The surface that the binder covers is built mostly from loops, with a few residues from strands, and it mixes hydrophobic side chains with glycines and polar or charged groups. It belongs to our target, a DUF2846 domain-containing protein from Aquabacterium sp.

Target sequence: MRRLASRTDSGRIVVVRGQWGDLRGVAEPLLGGEPLQQMIPYSAFAVDVPAGRHQLSTGTDSTAATVDVAAGSVVAVELRRRLDTRDAYDVVPLGRQEAQTLMQGIRVLGLFDRTAPAAGGPRL

The binder is a nanobody (VHH) of 120 residues, starting from this sequence: QVQLQESGGGLVQAGGSLRLSCAASGSGFSIIFMGWYRQAPGKEREQVAGILSTGNTNYADSVKGRFTISRDNDTVYLQMNSLKPEDTAVYYCAAAFVSRYNPYLFLAYWGQGTQVTVSS

Modelled complex:
Amino acid sequence: MRRLASRTDSGRIVVVRGQWGDLRGVAEPLLGGEPLQQMIPYSAFAVDVPAGRHQLSTGTDSTAATVDVAAGSVVAVELRRRLDTRDAYDVVPLGRQEAQTLMQGIRVLGLFDRTAPAAGGPRL
Amino acid sequence: QVQLQESGGGLVQAGGSLRLSCAASGSGFSIIFMGWYRQAPGKEREQVAGILSTGNTNYADSVKGRFTISRDNDTVYLQMNSLKPEDTAVYYCAAAFVSRYNPYLFLAYWGQGTQVTVSS
Repeated sequence: MRRLASRTDSGRIVVVRGQWGDLRGVAEPLLGGEPLQQMIPYSAFAVDVPAGRHQLSTGTDSTAATVDVAAGSVVAVELRRRLDTRDAYDVVPLGRQEAQTLMQGIRVLGLFDRTAPAAGGPRL
Repeated sequence: QVQLQESGGGLVQAGGSLRLSCAASGSGFSIIFMGWYRQAPGKEREQVAGILSTGNTNYADSVKGRFTISRDNDTVYLQMNSLKPEDTAVYYCAAAFVSRYNPYLFLAYWGQGTQVTVSS
């Protein structure tokens, strides 16, 4: 964990997999299409990201969420199993109290850092 | 090296009680969830009750107030009271494990099932 990660230009996304009764294998959220962290059932992780809008999904057949992350803020989302397929998850925004409730009794996998600029390449 | 051993099913008259138990064992793993699911003939398997390693419990609405899940170490129990013919099903113990050596290694196991039959 970086002890001096900038809070002035970054925020935090908490990803939770706590849906009651979900014992499927691992789920892997994508941030802007890039894999984050594989999640076992009843687990969560946090990721620090640049302030701004981010896209979270679990694959081509999932409902992606746009997550607006203000500098210094914490935003929570849940991976919620889709009822109509066995292999897909939706990314569902959570309120603060919802997230706190779901976090009770689940495993925290870690805090990860995606605040380094993912440069889109030099300006041309 | 993870095993589940179920017991306690049987035939009971409506209004009666049964207690199911499920013992889990596994070298090198921690249990994060234990629970009970059931499947009636011609129906999909449904969740009945579950308990997390922290003690947090959840129940299907159809069994709230009648069924109680509890855990003693690596053994989970389902106390089923006020049984109805609609509770007739095969009951499966399920457990989720995480490796003590690789915290991202997850295993989920199902028991063999135990028949519960509630006669009217």

Numbering runs sequentially along each chain and follows no antibody scheme. All the structures and outcomes here are computed, and none has been measured in an experiment. Each design is made from, and compared with, the best one so far, which we call the incumbent.

We begin with F33W/N58D, which enlarges an aromatic ring in CDR1 and adds a negative charge in CDR2. The starting design cannot be placed reliably on the target, so neither old residue has contacts we can trust. The predicted binding outcome, with the start as the point of comparison, is a loss. The variant's placement is also uncertain, so contacts cannot explain the result. We keep the start.

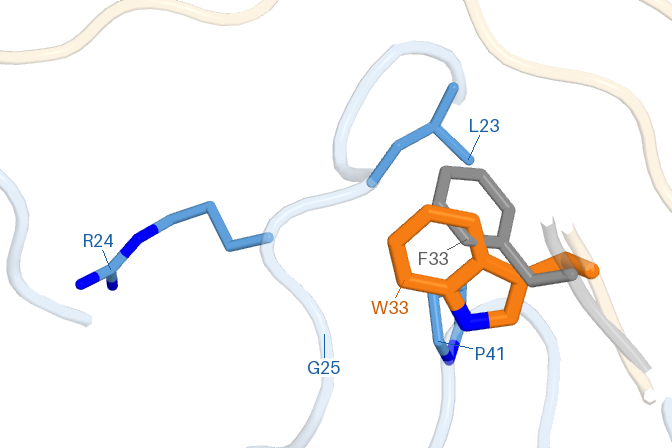
F33W near target L23, R24 and P41, with the old binder laid onto the new pose, the old side chain gray, the new one orange and target residues blue. Here and below, any dashes link polar atoms that lie close in one sampled model; some don't hold up in repeat predictions, and the text doesn't count them.

F33Y adds a hydroxyl to the same phenylalanine, whose contacts remain undefined. The expected effect on affinity is strongly beneficial. The binder now has a well-defined position, with its Y33 against target W20, L23 and Y42. Tyrosine plausibly suits this cluster by offering a ring for packing and a tip that tolerates polar surroundings, although no hydrogen bond appears to account for the gain. F33Y becomes the incumbent.

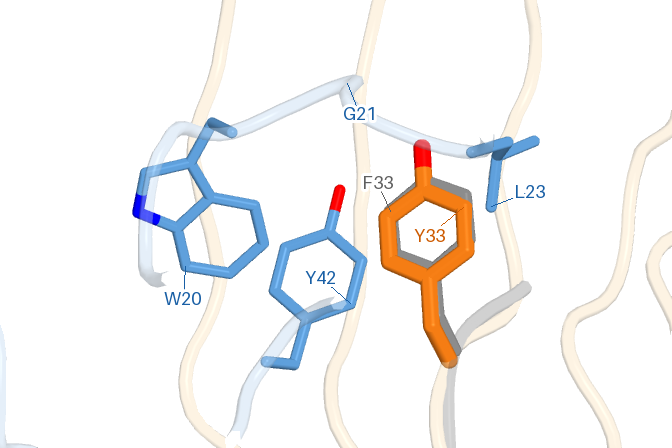
F33Y with target W20, G21, L23 and Y42.

A96V enlarges a CDR3 alanine that only grazes target L23. The variant is predicted to associate more readily than the incumbent. V96 rests against target L23 and P41, suggesting that its extra methyl groups fill a hydrophobic gap. Elsewhere in the loop, binder Y104 trades a hydrogen bond to target Q37 for one to the backbone of target L109, and binder F106 leaves target L23. We carry A96V forward.

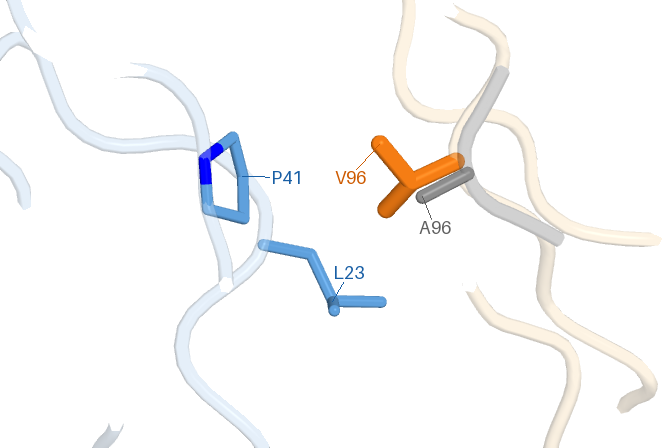
A96V with target L23 and P41.

A108V makes the same chemical change at a CDR3 alanine that lies against target L23. Its computed binding is about level with the incumbent's. Valine keeps that contact and finds no new partner, while binder Y37 loses its hydrogen bond to the backbone of target G21. Alanine seems to be enough here, and it stays.

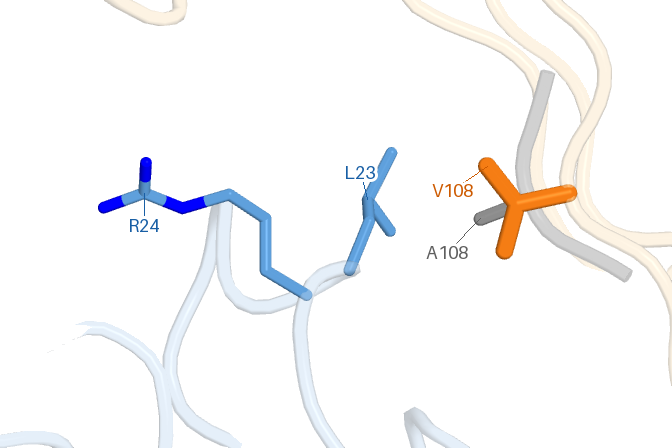
A108V with target L23 and R24.

V98A trims a CDR3 valine that sits against target I40. Relative to the incumbent, the modelled outcome is a loss of binding. Alanine only brushes target I40 and R107. Binder V96 also loses its packing with target P41, binder A108 its packing with target L23, and binder Y104 its hydrogen bond to the backbone of target L109. The valine probably helps to seat the whole loop, and we retain it.

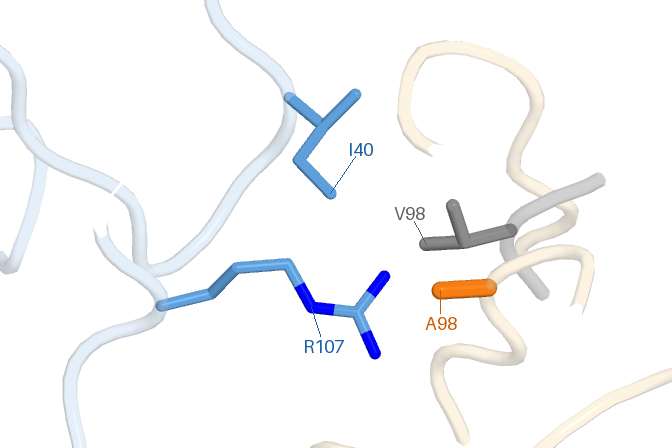
V98A with target I40 and R107.

I51T/F106G changes a CDR2 isoleucine in faint contact with target W20 and a CDR3 phenylalanine lying on target I40 and P41. The predicted effect on affinity is beneficial. T51 still skims target W20, and G106 scarcely reaches target I40. Binder V98 and P103 now meet target L109, while binder Y104 gives up both its packing and its hydrogen bond there. Binder Q47 gains a hydrogen bond to target Y42. Removing the ring may let CDR3 settle differently, but we cannot separate the two substitutions. Both enter the incumbent.

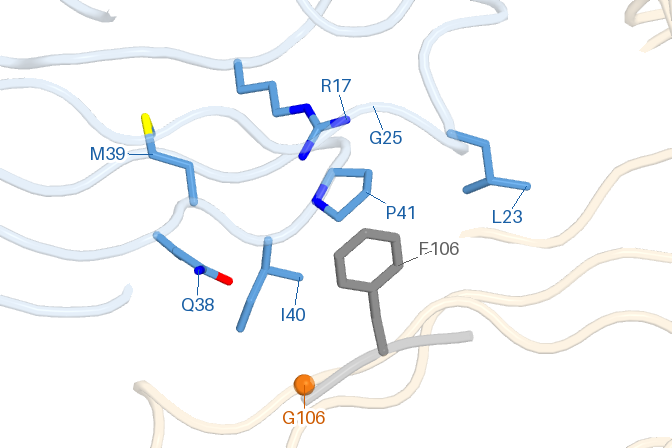
F106G with target L23, I40, P41 and their neighbours.

L52T/G106D alters a CDR2 leucine nestled against target W20, Y42 and G105, along with the new glycine near target I40. This design is expected to associate far less readily than the incumbent. It has no reliable placement, so we cannot read its contacts. A smaller hydrophobic surface at 52 or a charge beside target I40 could each be costly. Neither substitution is kept.

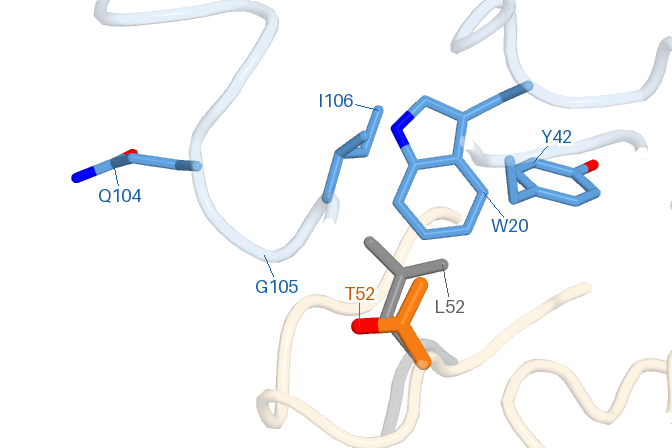
L52T, with the variant laid onto the earlier design's pose, near target W20, Y42 and G105.

I32F/G50V adds bulk in two places. I32 in CDR1 lightly touches target I40, P41, Y42 and S43, and G50 in CDR2 just reaches target W20. Predicted binding places the pair far below the incumbent. No dependable complex emerges, perhaps because a light contact need not mean there is room to grow. The incumbent stands.

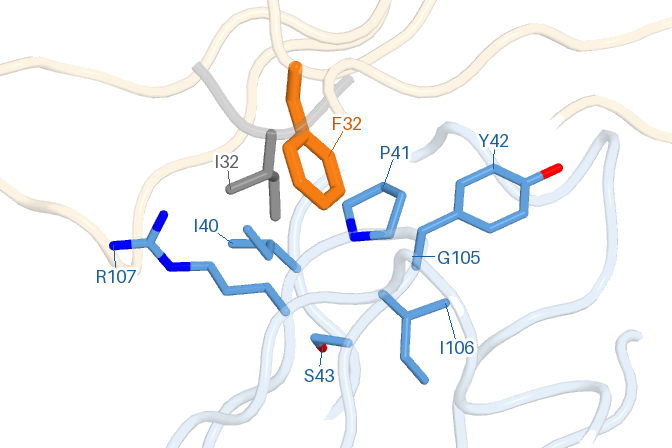
I32F with target I40, P41, Y42 and S43.

G50A/A94Y/L105Y enlarges three residues with marginal contacts: G50 with target W20, and the CDR3 residues A94 and L105 with target L23 and I40, respectively. The computed binding outcome is a large loss against the incumbent. Again the binder's position is uncertain. Crowding is a reasonable guess, though we cannot say at which site, and all three substitutions are dropped.

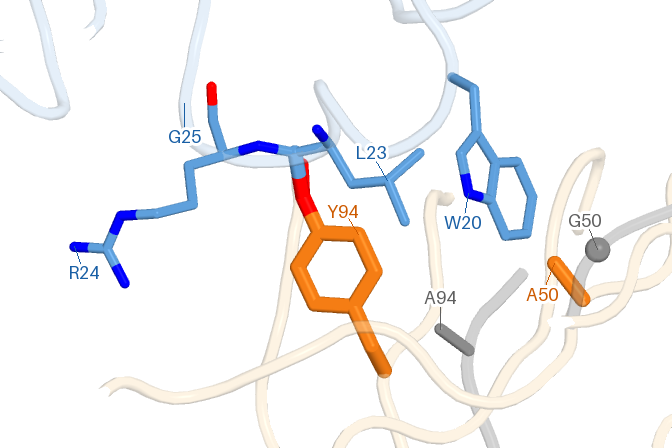
A94Y and G50A with target W20, L23, R24 and G25.

G50M/L52R/T57I lies wholly in CDR2, where G50 and T57 graze target W20 and L52 lies against target W20, Y42 and G105. The expected effect on affinity is severely detrimental. With no trustworthy placement, we can only suspect that added bulk or charge disturbs the fit around the target's tryptophan. We stay with the incumbent.

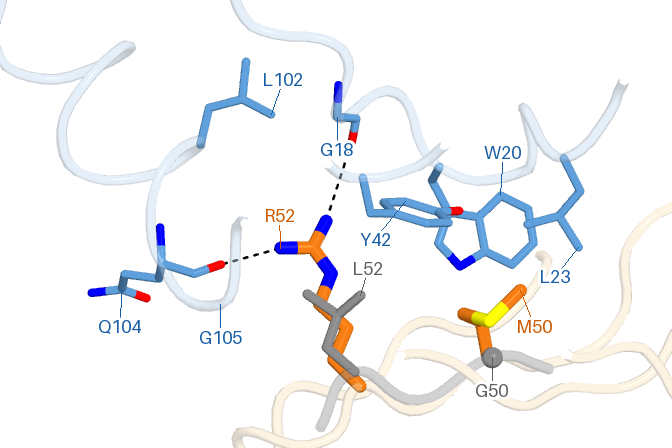
L52R and G50M with target W20, L23, Y42 and G105.

Y104L replaces a CDR3 tyrosine that now contacts target Q37, G110 and F112 and forms a hydrogen bond to the backbone of target L111. The variant is predicted to associate about as readily as the incumbent. Leucine cannot make that side-chain bond, but it lies against target L109 and F112, and this hydrophobic packing may offset what is lost. The incumbent keeps its tyrosine.

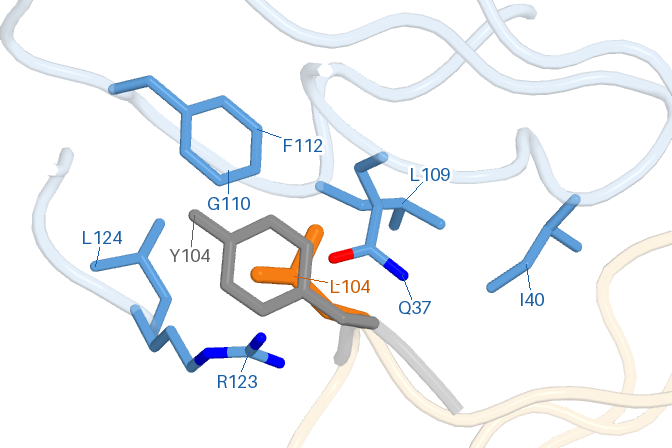
Y104L with target Q37, L109, G110 and F112.

S30Y/L52Y/G106S involves all three CDRs. Binder S30 and G106 are in slight contact with target R107 and I40, respectively, and binder L52 sits on target W20, Y42 and G105. Modelled binding falls far below the incumbent's. Y30 lies along target R107 and hydrogen-bonds to it, S106 meets target I40, and Y52 keeps target Y42 and G105 but loses W20. Binder Y33 and Q47 gain hydrogen bonds to target W20, while binder Y37 and Q47 lose their packing with target G21, and Y37 its backbone hydrogen bond there. The new polar contacts apparently do not repay the disturbed fit, and the design is set aside.

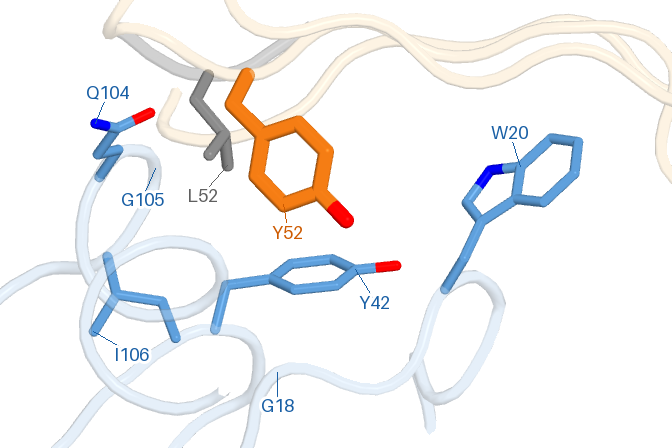
L52Y with target W20, Y42 and G105.

S30F/S53D/Y104L changes the CDR1 serine that grazes target R107, a CDR2 serine with no persistent target contact, and the tyrosine that touches target Q37, G110, L111 and F112. Compared with the incumbent, the predicted binding outcome is a gain. D53 forms a salt bridge with target R107, whereas F30 finds no lasting partner. L104 again meets target L109 and F112, and binder P103 loses its packing with L109. Since Y104L alone makes little difference, the charge pair is the likeliest explanation, although no design isolates it. All three substitutions go forward.

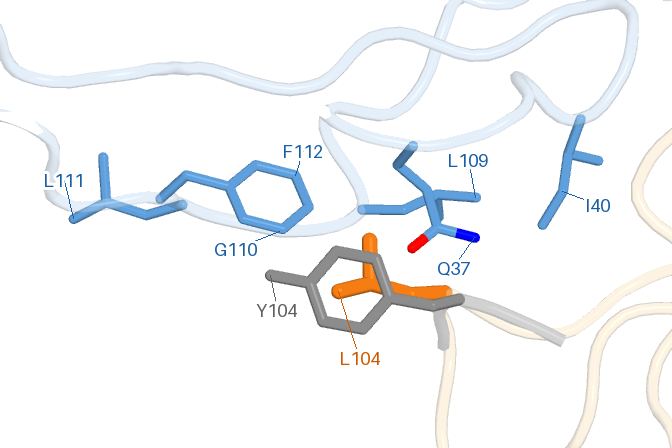
Y104L, made alongside S30F/S53D, with target Q37, L109, L111 and F112.

T54I/V98G/A108R replaces a CDR2 threonine that lies against target G105 and hydrogen-bonds to its backbone, the valine on target I40 and L109, and the alanine on target L23. The computed effect on affinity is strongly detrimental. I54 keeps the packing without the hydrogen bond, and G98 has no stable contact. R108 reaches target P41 and hydrogen-bonds to the backbone of target L23 and G25, but brings its positive charge close to target R17. Elsewhere, binder F30 meets target R107, binder Y37 loses its packing with target G21, and binder R45 moves away from target R24. The earlier V98A result makes the glycine a suspect, and the lost bond and new repulsion may contribute. None of the three is kept.

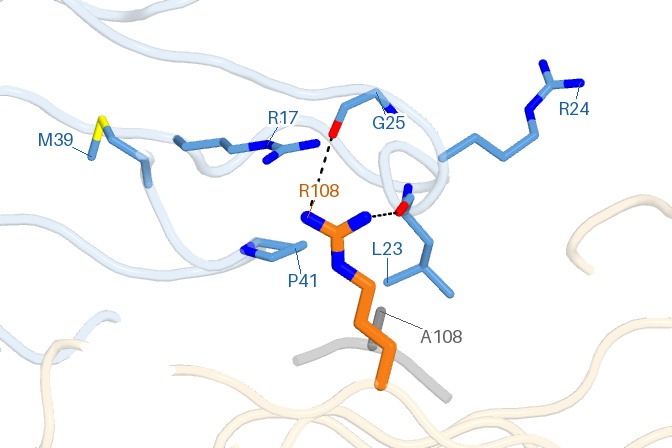
A108R with target R17, L23, G25 and P41.

Y33K puts a flexible, charged chain in place of the ring that contacts target W20, L23 and Y42. The variant is predicted to associate far less readily than the incumbent. It can no longer be positioned with confidence, probably because lysine lacks the flat face this cluster accommodates and its charge is costly to bury. Y33 stays.

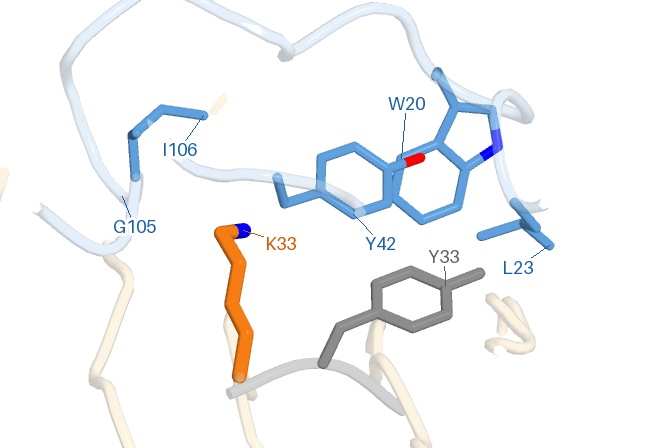
Y33K with target W20, L23 and Y42.

The best design overall therefore carries S30F/F33Y/I51T/S53D/A96V/Y104L/F106G. It is predicted to bind far better than the start, through a confidently modelled interface.

Its sequence is: QVQLQESGGGLVQAGGSLRLSCAASGSGFFIIYMGWYRQAPGKEREQVAGTLDTGNTNYADSVKGRFTISRDNDTVYLQMNSLKPEDTAVYYCAAVFVSRYNPLLGLAYWGQGTQVTVSS

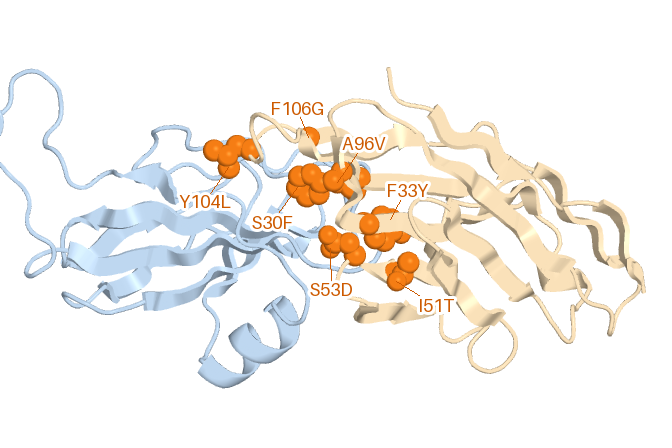
The whole final complex, with the target pale blue, the binder pale orange and the side chains that differ from the start as orange spheres.

What does this target want from a binder? Above all, the predictions favor a tyrosine at binder position 33 against target W20, L23 and Y42, where phenylalanine and lysine both fare far worse. They also favor compact hydrophobic side chains in CDR3, with valine at 96 on target P41 and valine at 98 on target I40 and L109. Binder position 104 accepts tyrosine or leucine, and 108 accepts alanine or valine.

Around this core, the favored design has well-matched polar groups. Binder D53 pairs with target R107, binder T54 bonds to the backbone of target G105, and the binder's framework residues Y37 and Q47 bond to the backbone of target G21.

The predictions argue against shrinking binder V98 or putting lysine at 33. More tentatively, because these changes come only in combinations, they argue against enlarging binder G50, replacing L52, putting aspartate or serine in place of G106, and placing an arginine at 108 beside target R17.